# Nanobody substitutions against an ABM domain-containing protein

The target was an ABM domain-containing protein, and the sequence used may represent a single domain of it.

Target sequence: MKNVIVAQISVKKEFNTEFLDFAEIMVTKSNNEDGCITYRLNKDVYNDNEYLFYEEYINKEAIDFHNTSSHFIDFINKISPMLLKEPIINIY

Starting nanobody: EVQLVESGGGLVQPGRSLTLSCAASGFTSEDDVMGWYRQAPGKQRELVAAILGEVTQYADSVKGRFTISRDNAKNSIYLQMNSLRPEDTALYYCAALLLMLLRYYWGQGTQVTVSS

The two are predicted to dock like this:
Amino acid sequence: MKNVIVAQISVKKEFNTEFLDFAEIMVTKSNNEDGCITYRLNKDVYNDNEYLFYEEYINKEAIDFHNTSSHFIDFINKISPMLLKEPIINIY
Amino acid sequence: EVQLVESGGGLVQPGRSLTLSCAASGFTSEDDVMGWYRQAPGKQRELVAAILGEVTQYADSVKGRFTISRDNAKNSIYLQMNSLRPEDTALYYCAALLLMLLRYYWGQGTQVTVSS
């Protein structure tokens, strides 16, 4: 059953601080979703502009709820100009 | 090429209804987030409704009055707007968020004006 999302995000270095400010809100609100088991943001210790979101949900409906939520939509709109390259997204 | 084409806007009296349509092309909208946004003069663009799979989300200001739906055969979404109020006056945009790219695409917008 595929309930885990791993998103790898590369951020333009001039936006690191602003990205993390928006990401804090995203992490907090995502963890408050009834169907979200875990929502974490990790930073690469060797590349300070490389980030990984680890997301675990109870089922597909919970993933669809997350992806239609206002906090997700708002976050994506805000970070879109900050991305260095296309994200790498895998679902397990 | 990803394209979103809205239709169905117009001038209506308060209390009346309108249906907005958005035809998508260049991707299969079934797998991605589709939604309606609106922007009134002097205001920020706001989410009105979103749909993915069987899940729908609505702004508090439109709950109970507006319904988003999808027709996968036509690769289209709709917004049924009932009990329209003057404060619903805005330019309404269809939007797609392609989840594997984390990228938004926007239509050109269709004007809805609610006035006596």
């Amino acid at each position: 059953m595929k309930n885990v999302i791993v998103a790898q995000i590369s951020v333009k270095k001039e936006f690191n601080t602003e990205f993390l400010d928006f990401a804090e809100i995203m992490v907090t609100k995502s963890n408050n979703e009834d169907g979200c088991i875990t929502y974490r943001l990790n930073k690469d210790v060797y590349n300070d502009n490389e980030y990984l979101f680890y997301e675990e949900y109870i089922n597909k409906e919970a993933i669809d709820f997350h992806n239609t939520s206002s906090h997700f939509i708002d976050f994506i709109n805000k970070i879109s100009p900050m991305l260095l390259k296309e994200p790498i997204i895998n679902i397990y | 090429e990803v394209q979103l084409v809205e239709s169905g806007g117009g001038l209506v009296q308060p209390g009346r209804s309108l249906t907005l349509s958005c035809a998508a092309s260049g991707f299969t909208s079934e797998d991605d987030v589709m939604g309606w946004y609106r922007q009134a003069p002097g205001k920020q663009r706001e989410l009105v409704a979103a749909i993915l799979g069987e899940v729908t989300q609505y702004a508090d200001s439109v709950k109970g009055r507006f319904t988003i739906s999808r027709d996968n055969a036509k690769n289209s979404i709709y917004l049924q707007m009932n009990s329209l109020r003057p404060e619903d006056t805005a330019l309404y945009y269809c939007a797609a968020l392609l989840l594997m790219l984390l990228r938004y695409y926007w239509g050109q917008g269709t004007q809805v004006t609610v006035s006596s």

The site was largely helical, running from polar target residues (Asp64, Asn67, Thr68) across a hydrophobic patch (Phe72, Ile73, Ile76) to Glu86 and Pro87 in a loop and Ile89 in a strand. The nanobody's CDR1 and CDR2 covered the polar end, its framework residues Tyr37 and Leu47 met target Ile73, and CDR3 spanned the hydrophobic patch and reached the loop.

All structures were predictions, and every change in binding was computed from them rather than measured. Residues are numbered sequentially along each chain, without an antibody numbering scheme, and all substitutions were in the nanobody.

## L101R

L101R in CDR3 left predicted affinity about the same. Leucine had only brushed target Glu86 and Pro87, whereas arginine rested against Glu86, and binder Leu52 gained contact with target Thr68. Despite the complementary charges, no salt bridge appeared. The starting design remained the current lead.

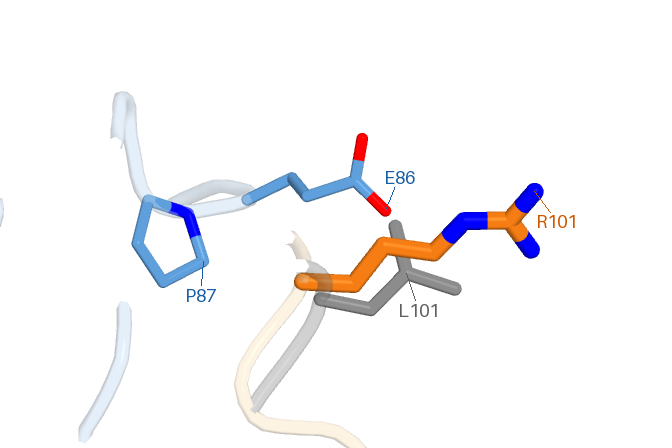
L101R beside target Glu86 and Pro87, with the old side chain in gray, the new one in orange and target residues in blue. The close-ups each come from a single predicted structure, whose polar contacts are dashed; only those that persist from model to model count as bonds in the text.

## Q57G

With Q57G in CDR2, predicted affinity fell sharply. Gln57 had lain against target Phe65 and Thr68 and hydrogen-bonded to the threonine, while glycine kept only a glancing contact with Thr68. Losing both packing and a polar anchor probably outweighed a new contact between binder Leu47 and target Ser70.

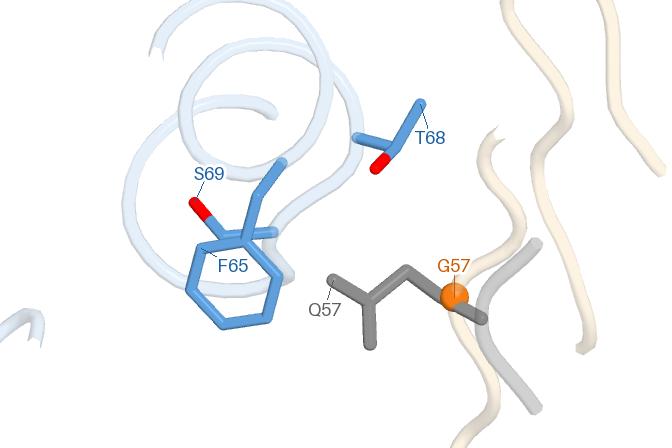
Q57G with target Phe65, Thr68 and Ser69.

## I51L

The modelled interaction was essentially unchanged by I51L. Either isomer at this CDR2 position scarcely reached target Thr68, which suggested a minor role in recognition. Binder Val33 lost its contact with Thr68 at no evident cost, and the mutant was not kept.

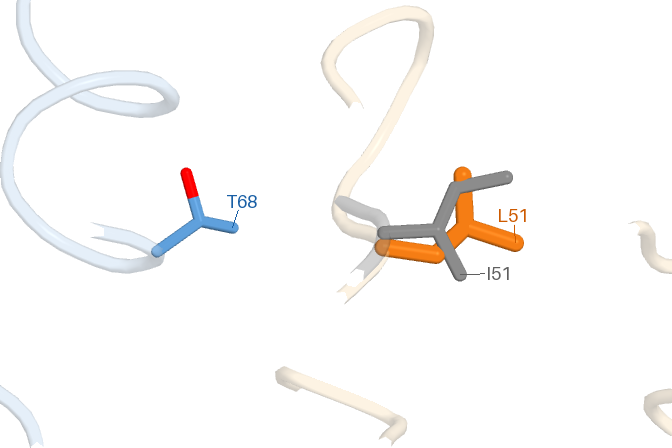
I51L with target Thr68.

## V33I

V33I in CDR1 made the modelled interaction much weaker. Isoleucine retained valine's contacts with target Asn67 and Thr68 and added Phe72, while binder Leu52 also reached Thr68. These gains did not explain the result, although the extra methyl group may have crowded a closely fitted spot.

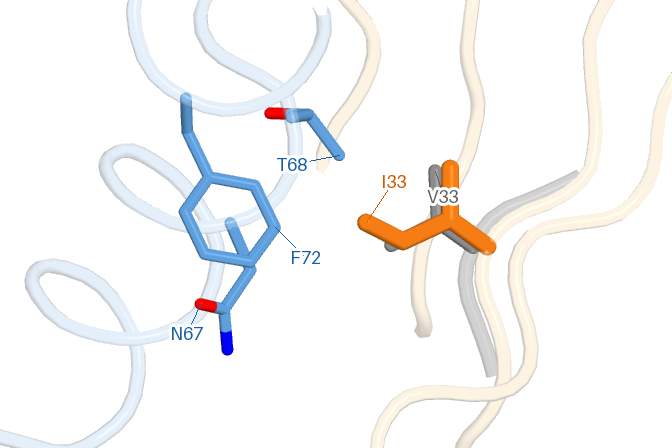
V33I with target Asn67, Thr68 and Phe72.

## V33R

Predicted affinity dropped steeply with V33R. Where valine had sat against target Asn67 and Thr68, arginine could not be placed reliably, so its contacts were uncertain. Together with the isoleucine mutant, this suggested that position 33 had little room for anything larger than valine.

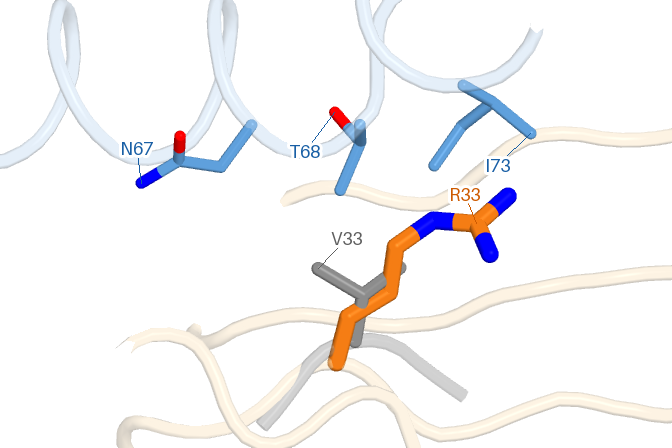
V33R with target Asn67, Thr68 and Ile73.

## G53H

G53H in CDR2 raised predicted affinity. Glycine had hardly reached target Asp64, but histidine leaned on that residue and hydrogen-bonded to both it and target Lys60. An imidazole ring can donate and accept hydrogen bonds, which probably suited this charged edge of the site. The mutant became the current lead.

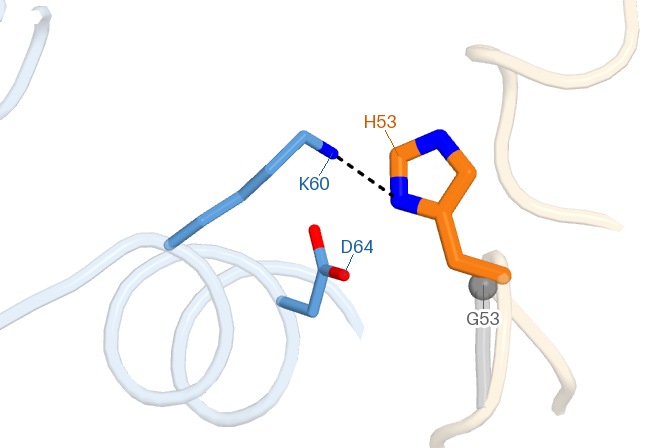
G53H with target Lys60 and Asp64.

## H53Y

H53Y weakened the modelled interaction. Tyrosine still lay against target Asp64 but lost the hydrogen bonds to Lys60 and Asp64, and a new bond from binder Gln57 to the backbone of target Thr68 did not compensate. An aromatic ring alone was apparently insufficient, and His53 stayed.

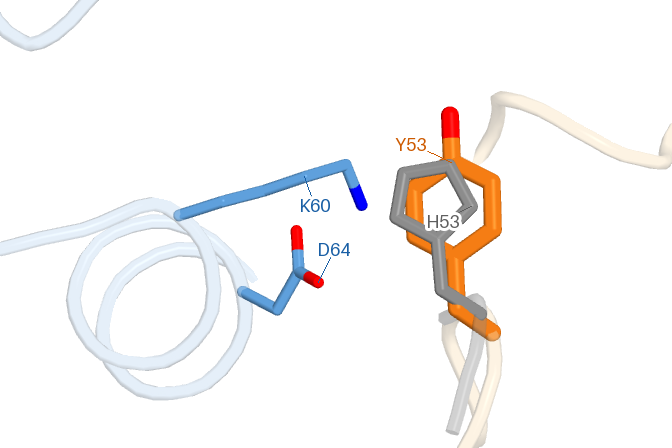
H53Y with target Lys60 and Asp64.

## T56A

Predicted affinity rose with T56A in CDR2. Neither threonine nor alanine made a lasting contact with the target, so direct interactions did not explain the gain. Binder Leu47 picked up target Ser70, perhaps reflecting a small shift in how the nanobody sat. The current lead now carried G53H/T56A.

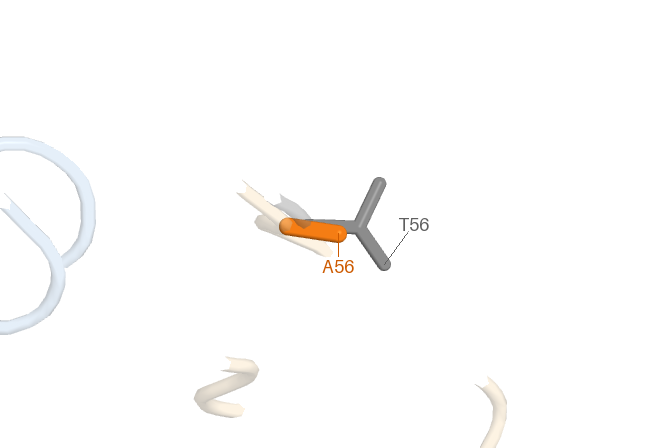
T56A, with no target residue close enough to be drawn.

## L102Y

L102Y in CDR3 made no appreciable difference to predicted affinity. Tyrosine preserved leucine's contacts with target Ile76, Pro87 and Ile89, extended to Ile9, Ile79 and Leu83, and added a backbone hydrogen bond with Ser80. This hydrophobic region evidently had room for a ring, but leucine may already have supplied the packing that mattered. Leu102 was retained.

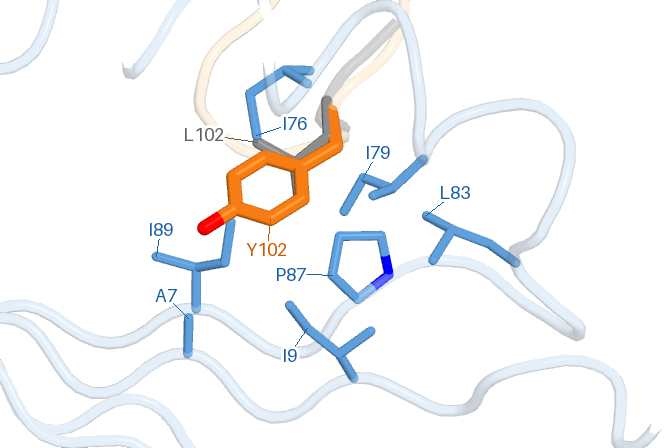
L102Y with target Ala7, Ile9, Ile76, Ile79, Leu83, Pro87 and Ile89.

## Y104L

The modelled interaction got stronger with Y104L in CDR3. In the current lead, tyrosine had contacted target Ile76 and Asn77, with hydrogen bonds to Asn77 and the backbone of Ile73. Leucine gave up those bonds and settled against Ile73 and Asn77.

Elsewhere, binder Tyr37 gained a hydrogen bond to target Asp74, and binder Leu97 reached target Ile73. The smaller side chain may have let these residues fit the helix more closely. G53H/T56A/Y104L became the current lead.

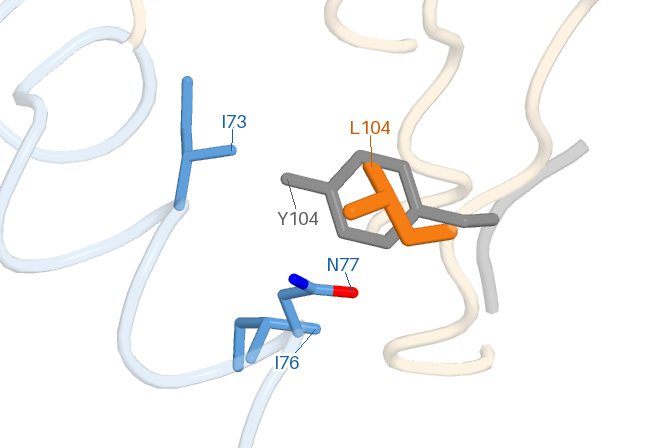
Y104L with target Ile73, Ile76 and Asn77.

## L101E

Predicted affinity held steady with L101E. Leu101 by now rested on target Glu86, while glutamate only grazed Glu86 and Pro87. Since neither a positive nor a negative side chain had mattered much here, the position was probably peripheral, and leucine stayed.

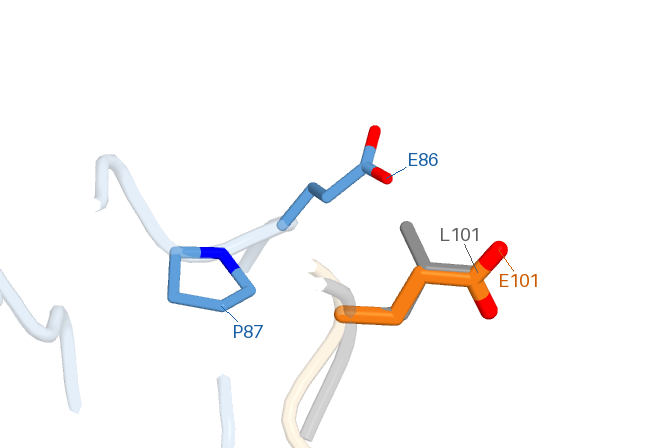
L101E with target Glu86 and Pro87.

## R103I

R103I in CDR3 left the modelled interaction about as strong as before. Arg103 had formed a salt bridge with target Glu86 in the starting design, but in the current lead it merely skimmed Ile76 and Ser80. Isoleucine made no consistent contact, and there was apparently little left to lose. The substitution was not carried forward.

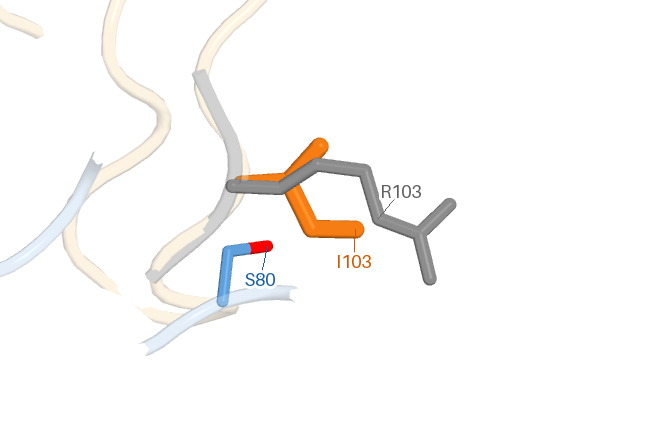
R103I with target Ser80.

## A50R

A50R in CDR2 caused a large fall in predicted affinity. Alanine had fitted against target Thr68. Arginine hydrogen-bonded to the Thr68 backbone and to Ser70 and contacted Ile73, while binder Val33 and Leu52 gained contact with Thr68.

However, binder Tyr37 lost its hold on target Ile73 and Asp74, and binder Leu47 lost Ser70. The long side chain probably made its own contacts at the expense of the framework's.

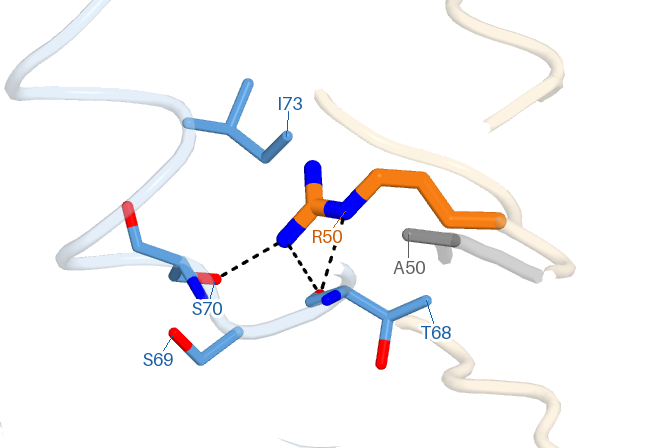
A50R with target Thr68, Ser69, Ser70 and Ile73.

## V55I

V55I in CDR2 was neutral for predicted affinity. Both side chains lay against target Asp64, and the added methyl group found no new partner. The current lead kept valine.

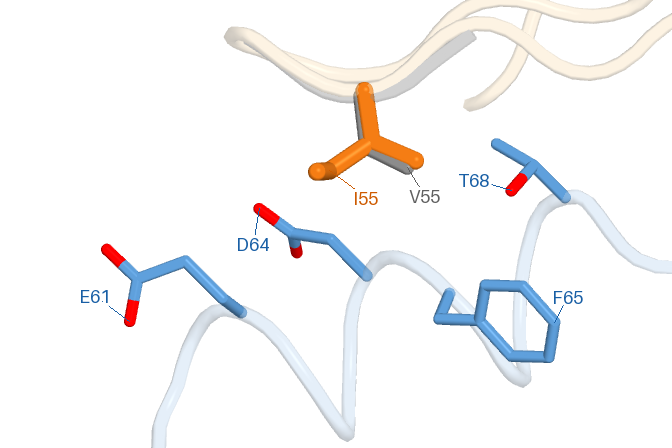
V55I with target Glu61, Asp64, Phe65 and Thr68.

## H53I

Predicted affinity fell with H53I. Histidine had provided packing and a hydrogen bond at target Asp64, whereas isoleucine made only faint contact with Lys60 and Asp64. As with tyrosine, the result pointed to hydrogen bonding as the likely value of His53.

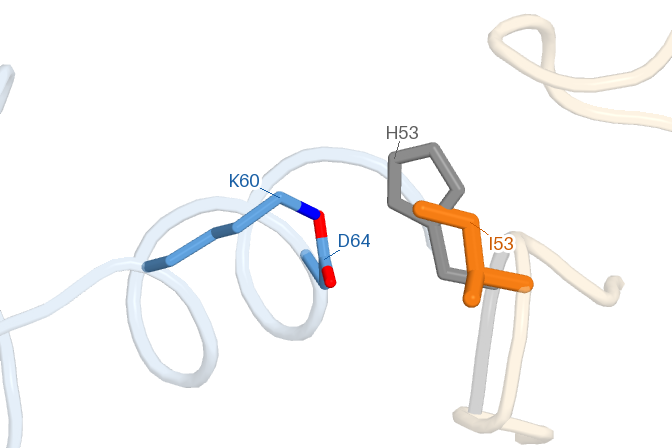
H53I with target Lys60 and Asp64.

## L102F

The L102F mutant roughly matched the current lead in predicted affinity. Phenylalanine kept target Ile76, Pro87 and Ile89 and added Ile9, Leu83 and a backbone hydrogen bond with Ser80, while binder Leu47 lost target Ile73. A wider aromatic footprint again brought no net benefit, so leucine remained.

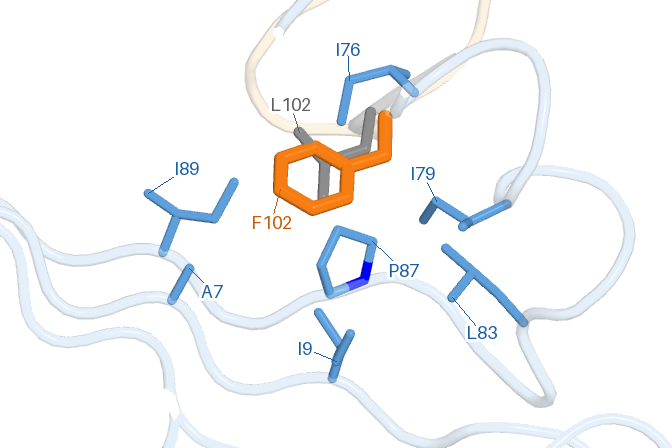
L102F with target Ala7, Ile9, Ile76, Ile79, Leu83, Pro87 and Ile89.

## L97F

With L97F in CDR3, the modelled interaction got weaker. Leucine had nestled among target Phe72, Ile73 and Ile76, but phenylalanine held only Ile73. Binder Tyr37 also lost its hydrogen bond to target Asp74, although binder Val33 regained Thr68. The flat, rigid ring probably matched this patch less well than a branched side chain.

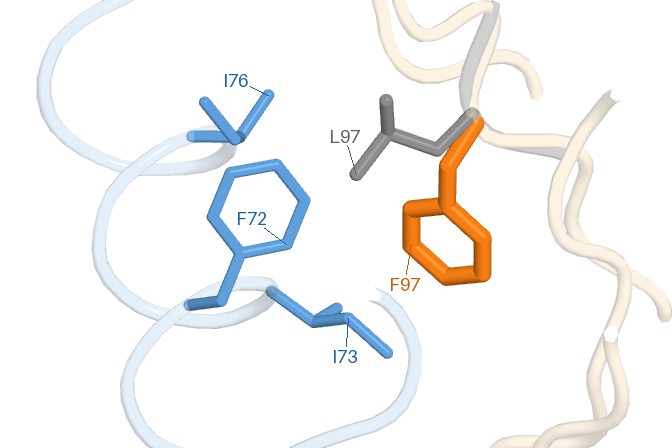
L97F with target Phe72, Ile73 and Ile76.

## L52V

L52V in CDR2 had little effect on predicted affinity. Leucine had contacted target Asp64 and Asn67, and valine kept Asp64 while exchanging Asn67 for Thr68. The trade appeared roughly even, and the current lead was unchanged.

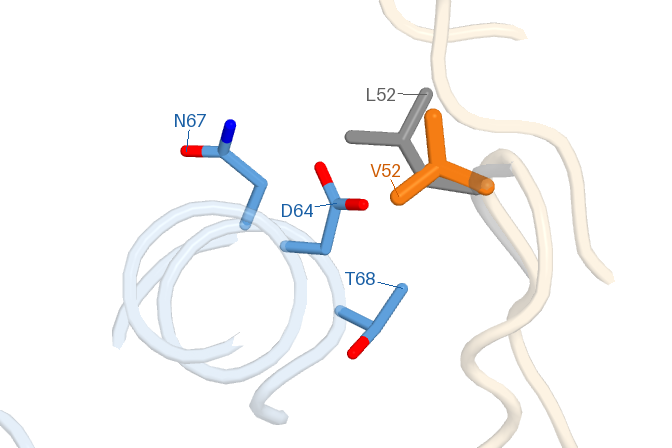
L52V with target Asp64, Asn67 and Thr68.

## G53H/T56A/Y104L

The best design of the series carried G53H/T56A/Y104L. Its predicted affinity was far higher than that of the starting nanobody, and its interface was modelled with confidence.

Final nanobody: EVQLVESGGGLVQPGRSLTLSCAASGFTSEDDVMGWYRQAPGKQRELVAAILHEVAQYADSVKGRFTISRDNAKNSIYLQMNSLRPEDTALYYCAALLLMLLRLYWGQGTQVTVSS

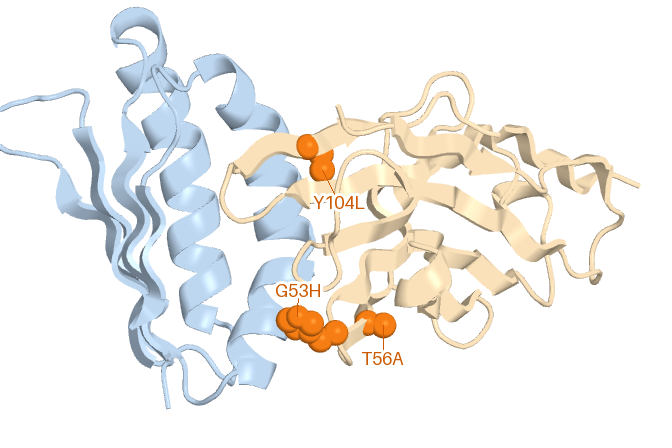
The whole final complex, with the target in pale blue, the binder in pale orange and side chains that differ from the start as orange spheres.

## What the predictions favored

At the polar end of the site, the predictions favored well-placed hydrogen bonds, with binder His53 meeting target Asp64 and binder Gln57 meeting target Phe65 and Thr68. Nearby, they favored compact side chains at binder positions 33 and 50, and alanine over threonine at 56, although that residue lay outside the interface.

Over the hydrophobic patch, they favored leucine at binder positions 97 and 104, which together covered target Phe72, Ile73, Ile76 and Asn77. Leucine also sufficed at 102, where aromatic rings fitted without improving predicted affinity. Binder Tyr37, Leu47, Leu99 and Met100 contributed contacts but were never varied, while positions 51, 52, 55, 101 and 103 tolerated the substitutions tried.

The changes to avoid, on these predictions, were larger side chains at 33, arginine at 50, phenylalanine at 97, and loss of the hydrogen bonds made by 53 and 57. Extra contacts alone were a poor guide: the modelled site preferred compact aliphatic packing along the helices, with polar side chains anchoring the binder at target Asp64 and Thr68.